Designing a nanobody against a PqqD family chaperone

The surface covered by this nanobody is a short strand, the loop that follows it, and the helices alongside. It belongs to a PqqD family peptide modification chaperone from Raineyella. All structures and binding outcomes here were computed, and none was measured experimentally.

Target sequence: MNVGSDAKENPSCEQLGYRLADGVGAVEVDGIFYVAPVPQGPIRILAGSAAVIWRELITDGSAGTLADRVAGSVGVDVAEVRASVRMFIDELLRDGLLTRR

Starting nanobody: QVQLVESGGGSVQAGGSLRLSCAASGTVSIIRVVGWFRQAPGKEREGVAALRTRDGTTYYADSVKGRFTVSLDNAKNTVYLQMNSLKPEDTALYYCAAEQFSPFGVLIPENYPYWGQGTQVTVSA

Predicted starting complex, target first:
């Protein structure tokens, strides 16, 4: 009965986005995020521009819109932040604070 | 978790040179950017130079380009600021700061969670 092409285009893993890695805790105090692997690992302090990116990321982990949301939050053209956002995400992945979902 | 100690400040005549040092200790492996900042009396703290530890990329405020050079000695966990052709307007308290990630705005003080105590640089005419 279900004949035809009704498959929807699925995003790639990168388009699906990011989430906090297993065993990582995070708290926010006065706009600053304190992020650490539990039970051991150095606490990473995300202030200023790092806090801006982190806040957008944890609010909506979608990779395809992250740079646009960050640019909107700080009032600049996305071209001015795209590379920095990508680099920050790569650092979080490398440091085991973030994982692809 | 990170401590930063500046040294090398002092007094010098205009046209002279100084080299500042920023020695890092503690959990230094989490440092991704080291920045130099300065504050003259009655002014806001401003970015001077910065260095990304992973690839060595450097950044300079326009007012110091061509005169100041930032560098890293990984073996000593020390970042240097070589200041040449000093001018009276370079007179300030100079701070070293460290950031755990490399986001945008590496010369913006609000992005840095770790700070040294500062070292005074005075340039006389």

Numbering runs sequentially along each chain and follows no antibody scheme. In the starting model, the nanobody's CDR3 lay across the target strand, R44 to L46, and the neighboring helices. CDR1 reached the target's P42, R44 and D95, while CDR2 sat by its M87 and R94. Each round made one mutation in the current lead, meaning the best design up to that point, and was judged against it.

Round 1 tried P113D in CDR3, and predicted binding was reduced. The proline had rested against the target's I45, whereas the aspartate variant could not be placed reliably on the target. A carboxylate is probably a poor neighbor for that hydrophobic side chain, and the loop may also have missed the proline's rigidity.

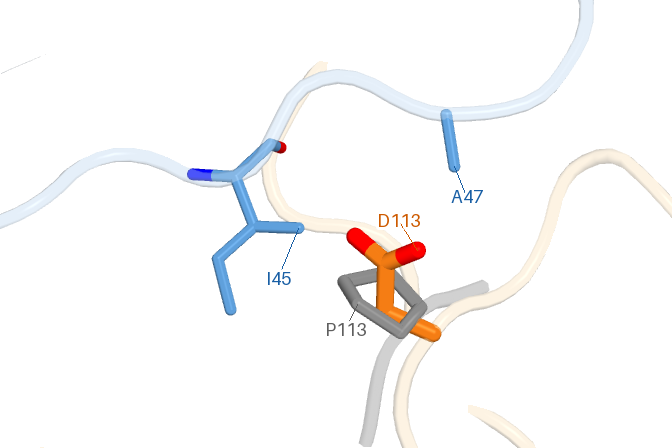
P113D beside target residues I45 and A47, with the old side chain gray, the new one orange and the target blue. These views use one predicted model apiece and draw its polar contacts as dashes; the discussion ignores those that don't recur across predictions.

In round 2, N111A, also in CDR3, was disfavored by the calculation. The asparagine had made a hydrogen bond to the backbone of the target's S49. An alanine side chain cannot supply that bond, and the binding mode became uncertain.

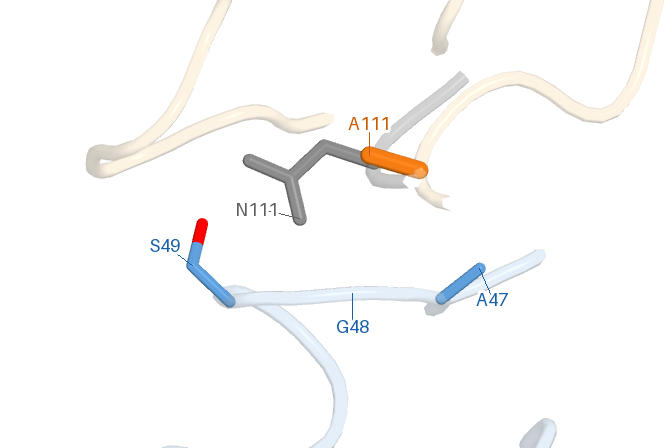
N111A, shown with target residues A47, G48 and S49.

Round 3 put serine at the same position, and N111S scored below the current lead. Serine only grazed the target's A47, G48 and S49, although the nanobody's P103 picked up a contact with target S84. A hydroxyl can form hydrogen bonds, but this shorter side chain apparently could not reproduce the asparagine's.

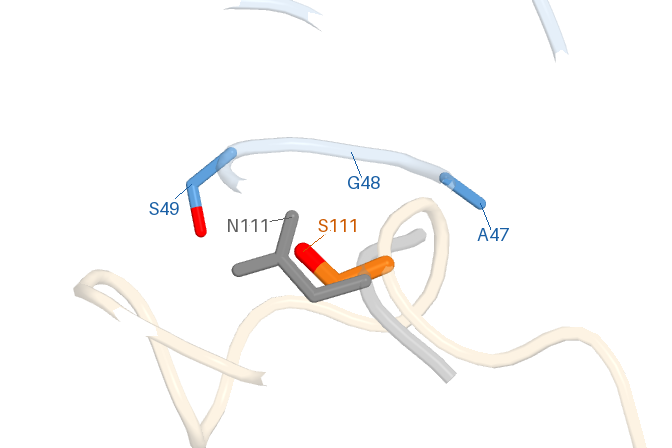
N111S near A47, G48 and S49 of the target.

With N111R in round 4, predicted affinity decreased. The model settled on no dependable arrangement for the arginine variant. Taken together, the three substitutions suggest that asparagine has the length and geometry to meet the target backbone at S49, and that polarity alone is insufficient.

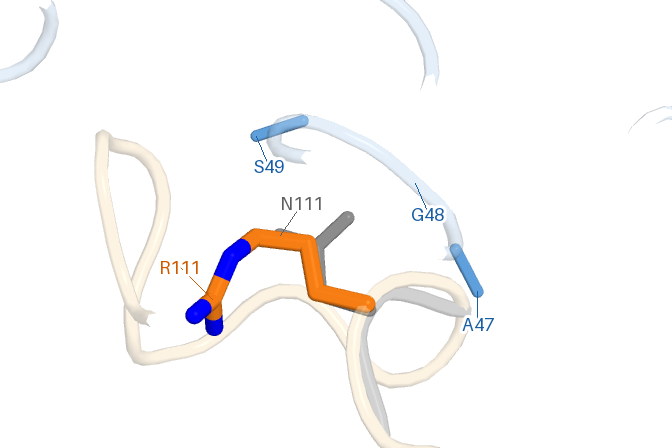
N111R and target residues A47, G48 and S49.

Round 5 tested S102K in CDR3, which came out behind in the prediction. Serine had been hydrogen bonded to the target's E91. Lysine might have formed a salt bridge there, but it merely brushed target S49. Elsewhere, the nanobody's I30, N111 and P113 lost their respective contacts with target R44, S49 and I45, suggesting that the long side chain disturbed the wider fit.

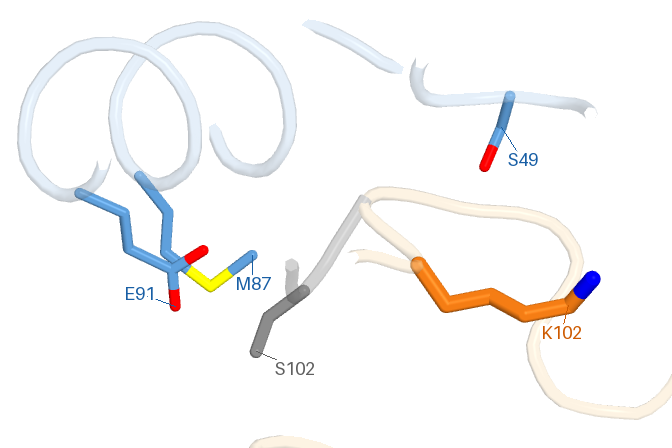
S102K with target residues S49, M87 and E91.

Round 6 changed the next residue, P103A, and predicted binding was improved. Alanine lay against the target's S49 and A50 just as proline had, so the contacts do not explain the gain. Removing the proline ring may have let the CDR3 backbone settle more comfortably. This variant became the current lead.

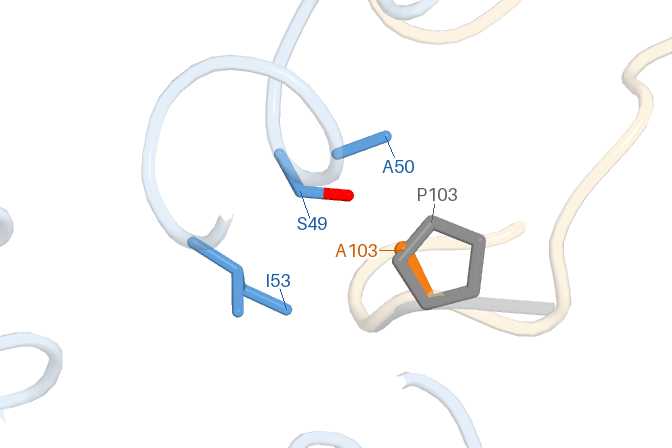
P103A beside target residues S49, A50 and I53.

In round 7, F104M scored below the new lead. This CDR3 phenylalanine had nestled among the target's S49, I53, V70, V74, V81 and S84, a largely hydrophobic pocket between helices. Methionine kept the backbone hydrogen bond to target S49 and much of the packing, but no longer reached V74 or S84. The slimmer, flexible chain probably filled the pocket less well, and a contact gained between nanobody T27 and target P42 did not compensate.

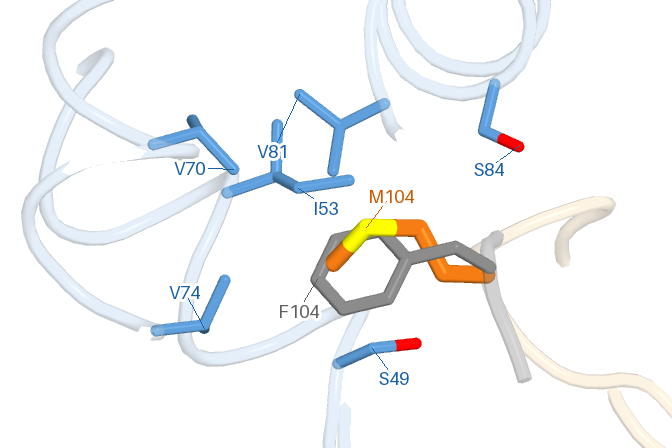
F104M among target residues S49, I53, V70, V74, V81 and S84.

Round 8 made E110D in CDR3 and left predicted binding essentially unchanged. The glutamate's backbone had been hydrogen bonded to that of target G48, while aspartate only skimmed A47 and G48. The nanobody's Q1 also lost its bond to the backbone of target I43. Neither bond appears to have been decisive, and the current lead was kept.

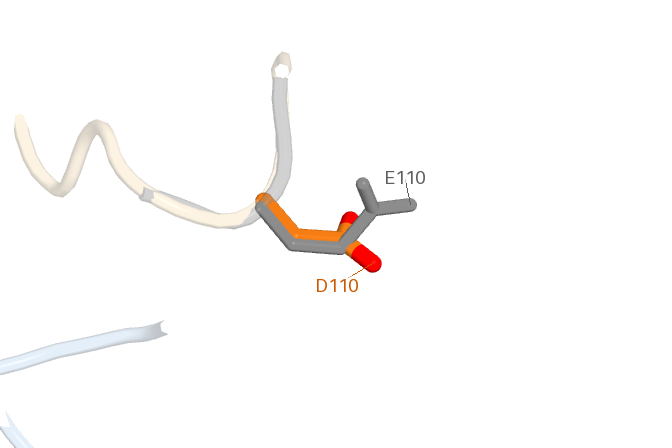
E110D, with no target residue near enough to be drawn.

Round 9 brought F104S, which was strongly disfavored by the calculation. With a small hydroxyl side chain replacing the ring, no trustworthy complex emerged. Serine would leave the pocket around the target's I53, V70, V74 and V81 largely empty, which plausibly explains a much greater penalty than methionine incurred.

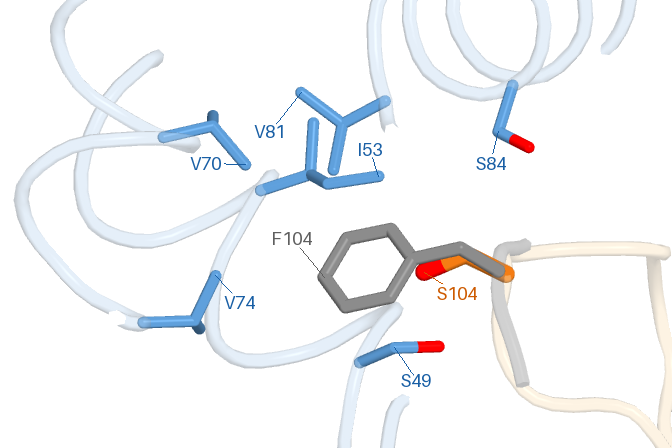
F104S laid onto the earlier design's pose, with target residues S49, I53, V70, V74, V81 and S84.

In round 10, the CDR3 mutation F101W decreased predicted affinity. Phenylalanine had bridged the target's strand and helix, touching R44, L46, F88 and L92. Tryptophan kept these partners, added A50 and L97, and formed a hydrogen bond to the backbone of target I45. The nanobody's R32 even gained packing and a salt bridge with target E91. These richer contacts do not account for the decline.

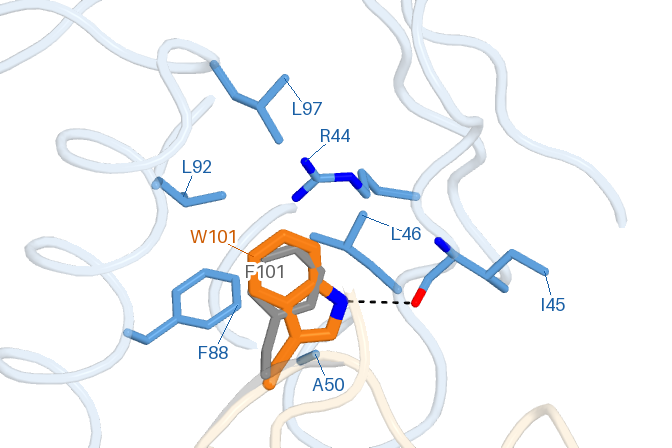
F101W with target residues R44, I45, L46, A50, F88, L92 and L97.

Round 11 tried Q100G in CDR3, which scored about level with the current lead. Glutamine had leaned on the target's R44 and bonded to the backbone of I45, whereas glycine used its own backbone to bond to R44. That exchange may have offset the missing side chain. The mutation was not carried forward.

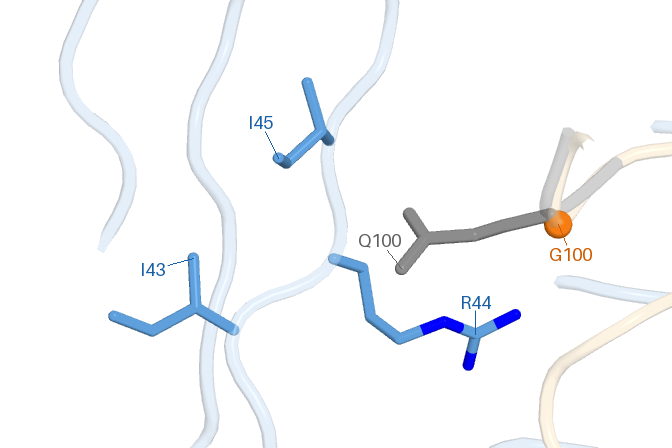
Q100G alongside target residues I43, R44 and I45.

In round 12, E99N came out ahead in the prediction. Neither residue at this CDR3 position touched the target consistently, but the nanobody's R32 now packed against target E91. The effect was presumably indirect, since removing a negative charge could alter how the loops sit or ease the approach to the target's acidic E91 and D95. E99N joined P103A in the current lead.

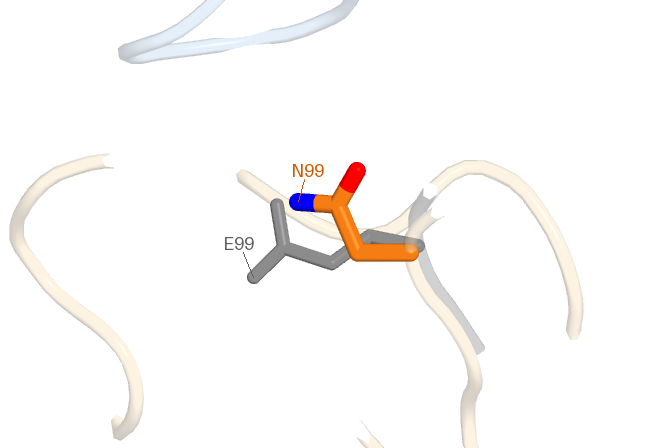
E99N, with no target residue within drawing distance.

Round 13 tested F104Q, and predicted affinity decreased sharply. The extensive packing of the phenylalanine gave way to a complex that could not be modelled with confidence. Glutamine is about as long as methionine but ends in a polar amide, so this pocket seems to need hydrophobic character as well as bulk.

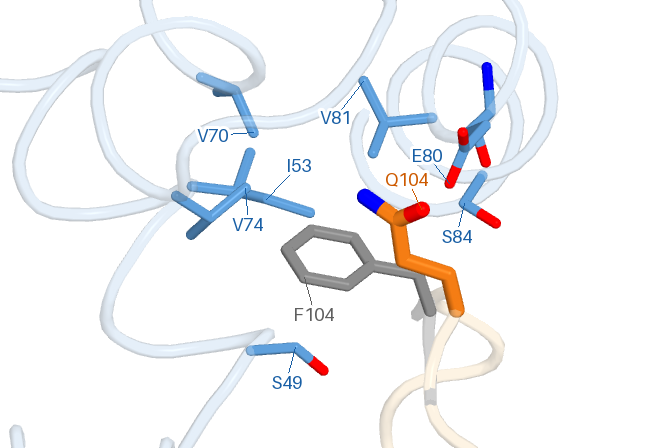
F104Q laid onto the earlier design's pose, with target residues S49, I53, V70, V74, E80, V81 and S84.

Round 14 made Y114P at the end of CDR3, and predicted binding was reduced. Tyrosine had covered the target's I45. Proline made no lasting contact, and the adjacent P113 also came away from I45. The nanobody's Q100 gained a hydrogen bond to target R44, but uncovering the isoleucine probably cost more.

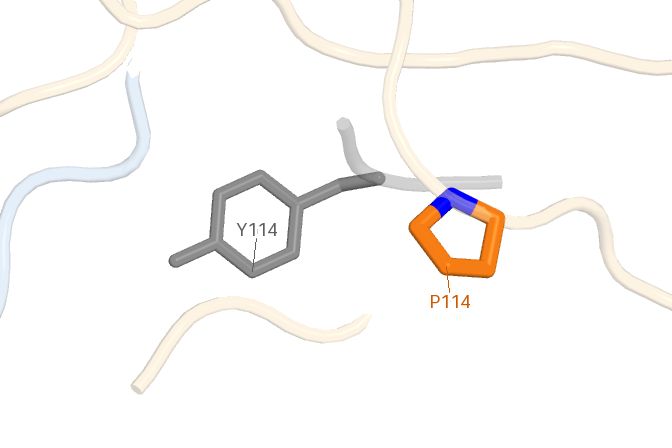
Y114P with the old binder laid onto the new pose and no target residue close enough to draw.

Round 15 repeated F101W, now with E99N present, and predicted binding was about unchanged. Phenylalanine already reached the target's L97 here, along with R44, L46, F88 and L92. Tryptophan added target A50 and E91 and the bond to the I45 backbone, again without benefit. Its cost seemed to depend on the surrounding sequence, and the phenylalanine stayed.

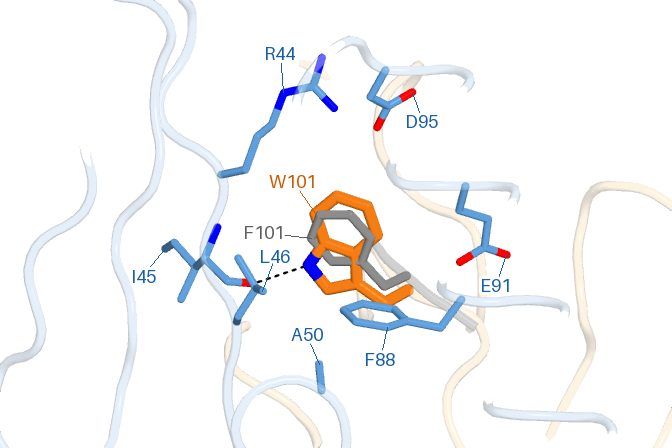
F101W with target residues R44, I45, L46, A50, F88, E91 and D95.

In round 16, I30L in CDR1 was favored by the calculation. Leucine rested on the target's R44, as isoleucine had. Nearby, the nanobody's Q100 traded its hydrogen bond to the backbone of target I45 for one to R44. Moving the side-chain branch outward may have refined the fit around that arginine, and the mutation was kept.

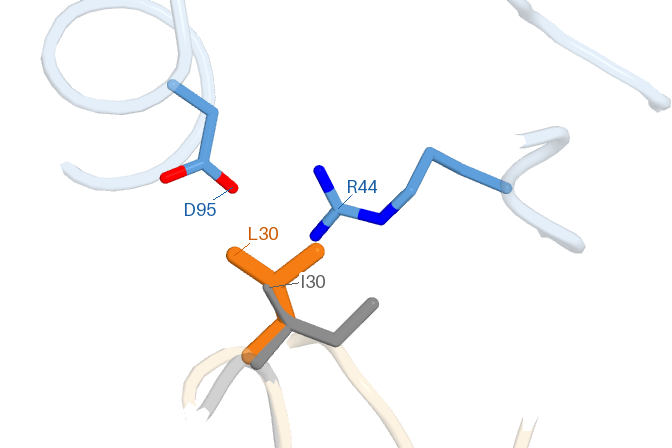
I30L beside target residues R44 and D95.

The best design overall carried I30L, E99N and P103A. It scored far above the starting nanobody, and its interface was predicted with confidence.

Final nanobody: QVQLVESGGGSVQAGGSLRLSCAASGTVSLIRVVGWFRQAPGKEREGVAALRTRDGTTYYADSVKGRFTVSLDNAKNTVYLQMNSLKPEDTALYYCAANQFSAFGVLIPENYPYWGQGTQVTVSA

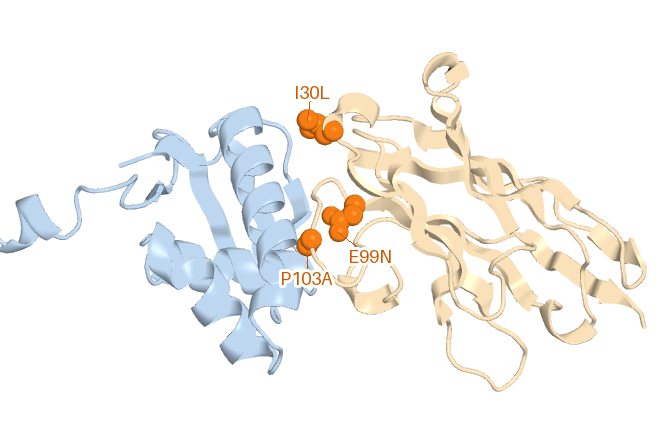
The final complex, with the target pale blue, the nanobody pale orange and the side chains that differ from the start as orange spheres.

Against this target, the predictions favor a binder anchored by CDR3. Position 104 needs a large hydrophobic side chain for the pocket lined by the target's I53, V70, V74 and V81, and phenylalanine was the best of those tried. Another phenylalanine at 101 suffices for the patch around target L46, F88 and L92. Compact polar residues suit the hydrogen bonding sites, with S102 meeting target E91 and N111 meeting the backbone of target S49, while P113 and Y114 cover target I45. Around this core, the calculation prefers alanine to proline at 103, asparagine to glutamate at 99, and leucine to isoleucine at 30. The binder's R32 forms a salt bridge with target D95, although no mutation tested its value.

The predictions argue most strongly against polar residues at 104. They also disfavor long basic side chains at 102 or 111, shorter ones at 111, and mutations that disturb the packing on target I45. Extra contacts alone were an unreliable guide, as tryptophan at 101 touched more of the target and never improved predicted binding.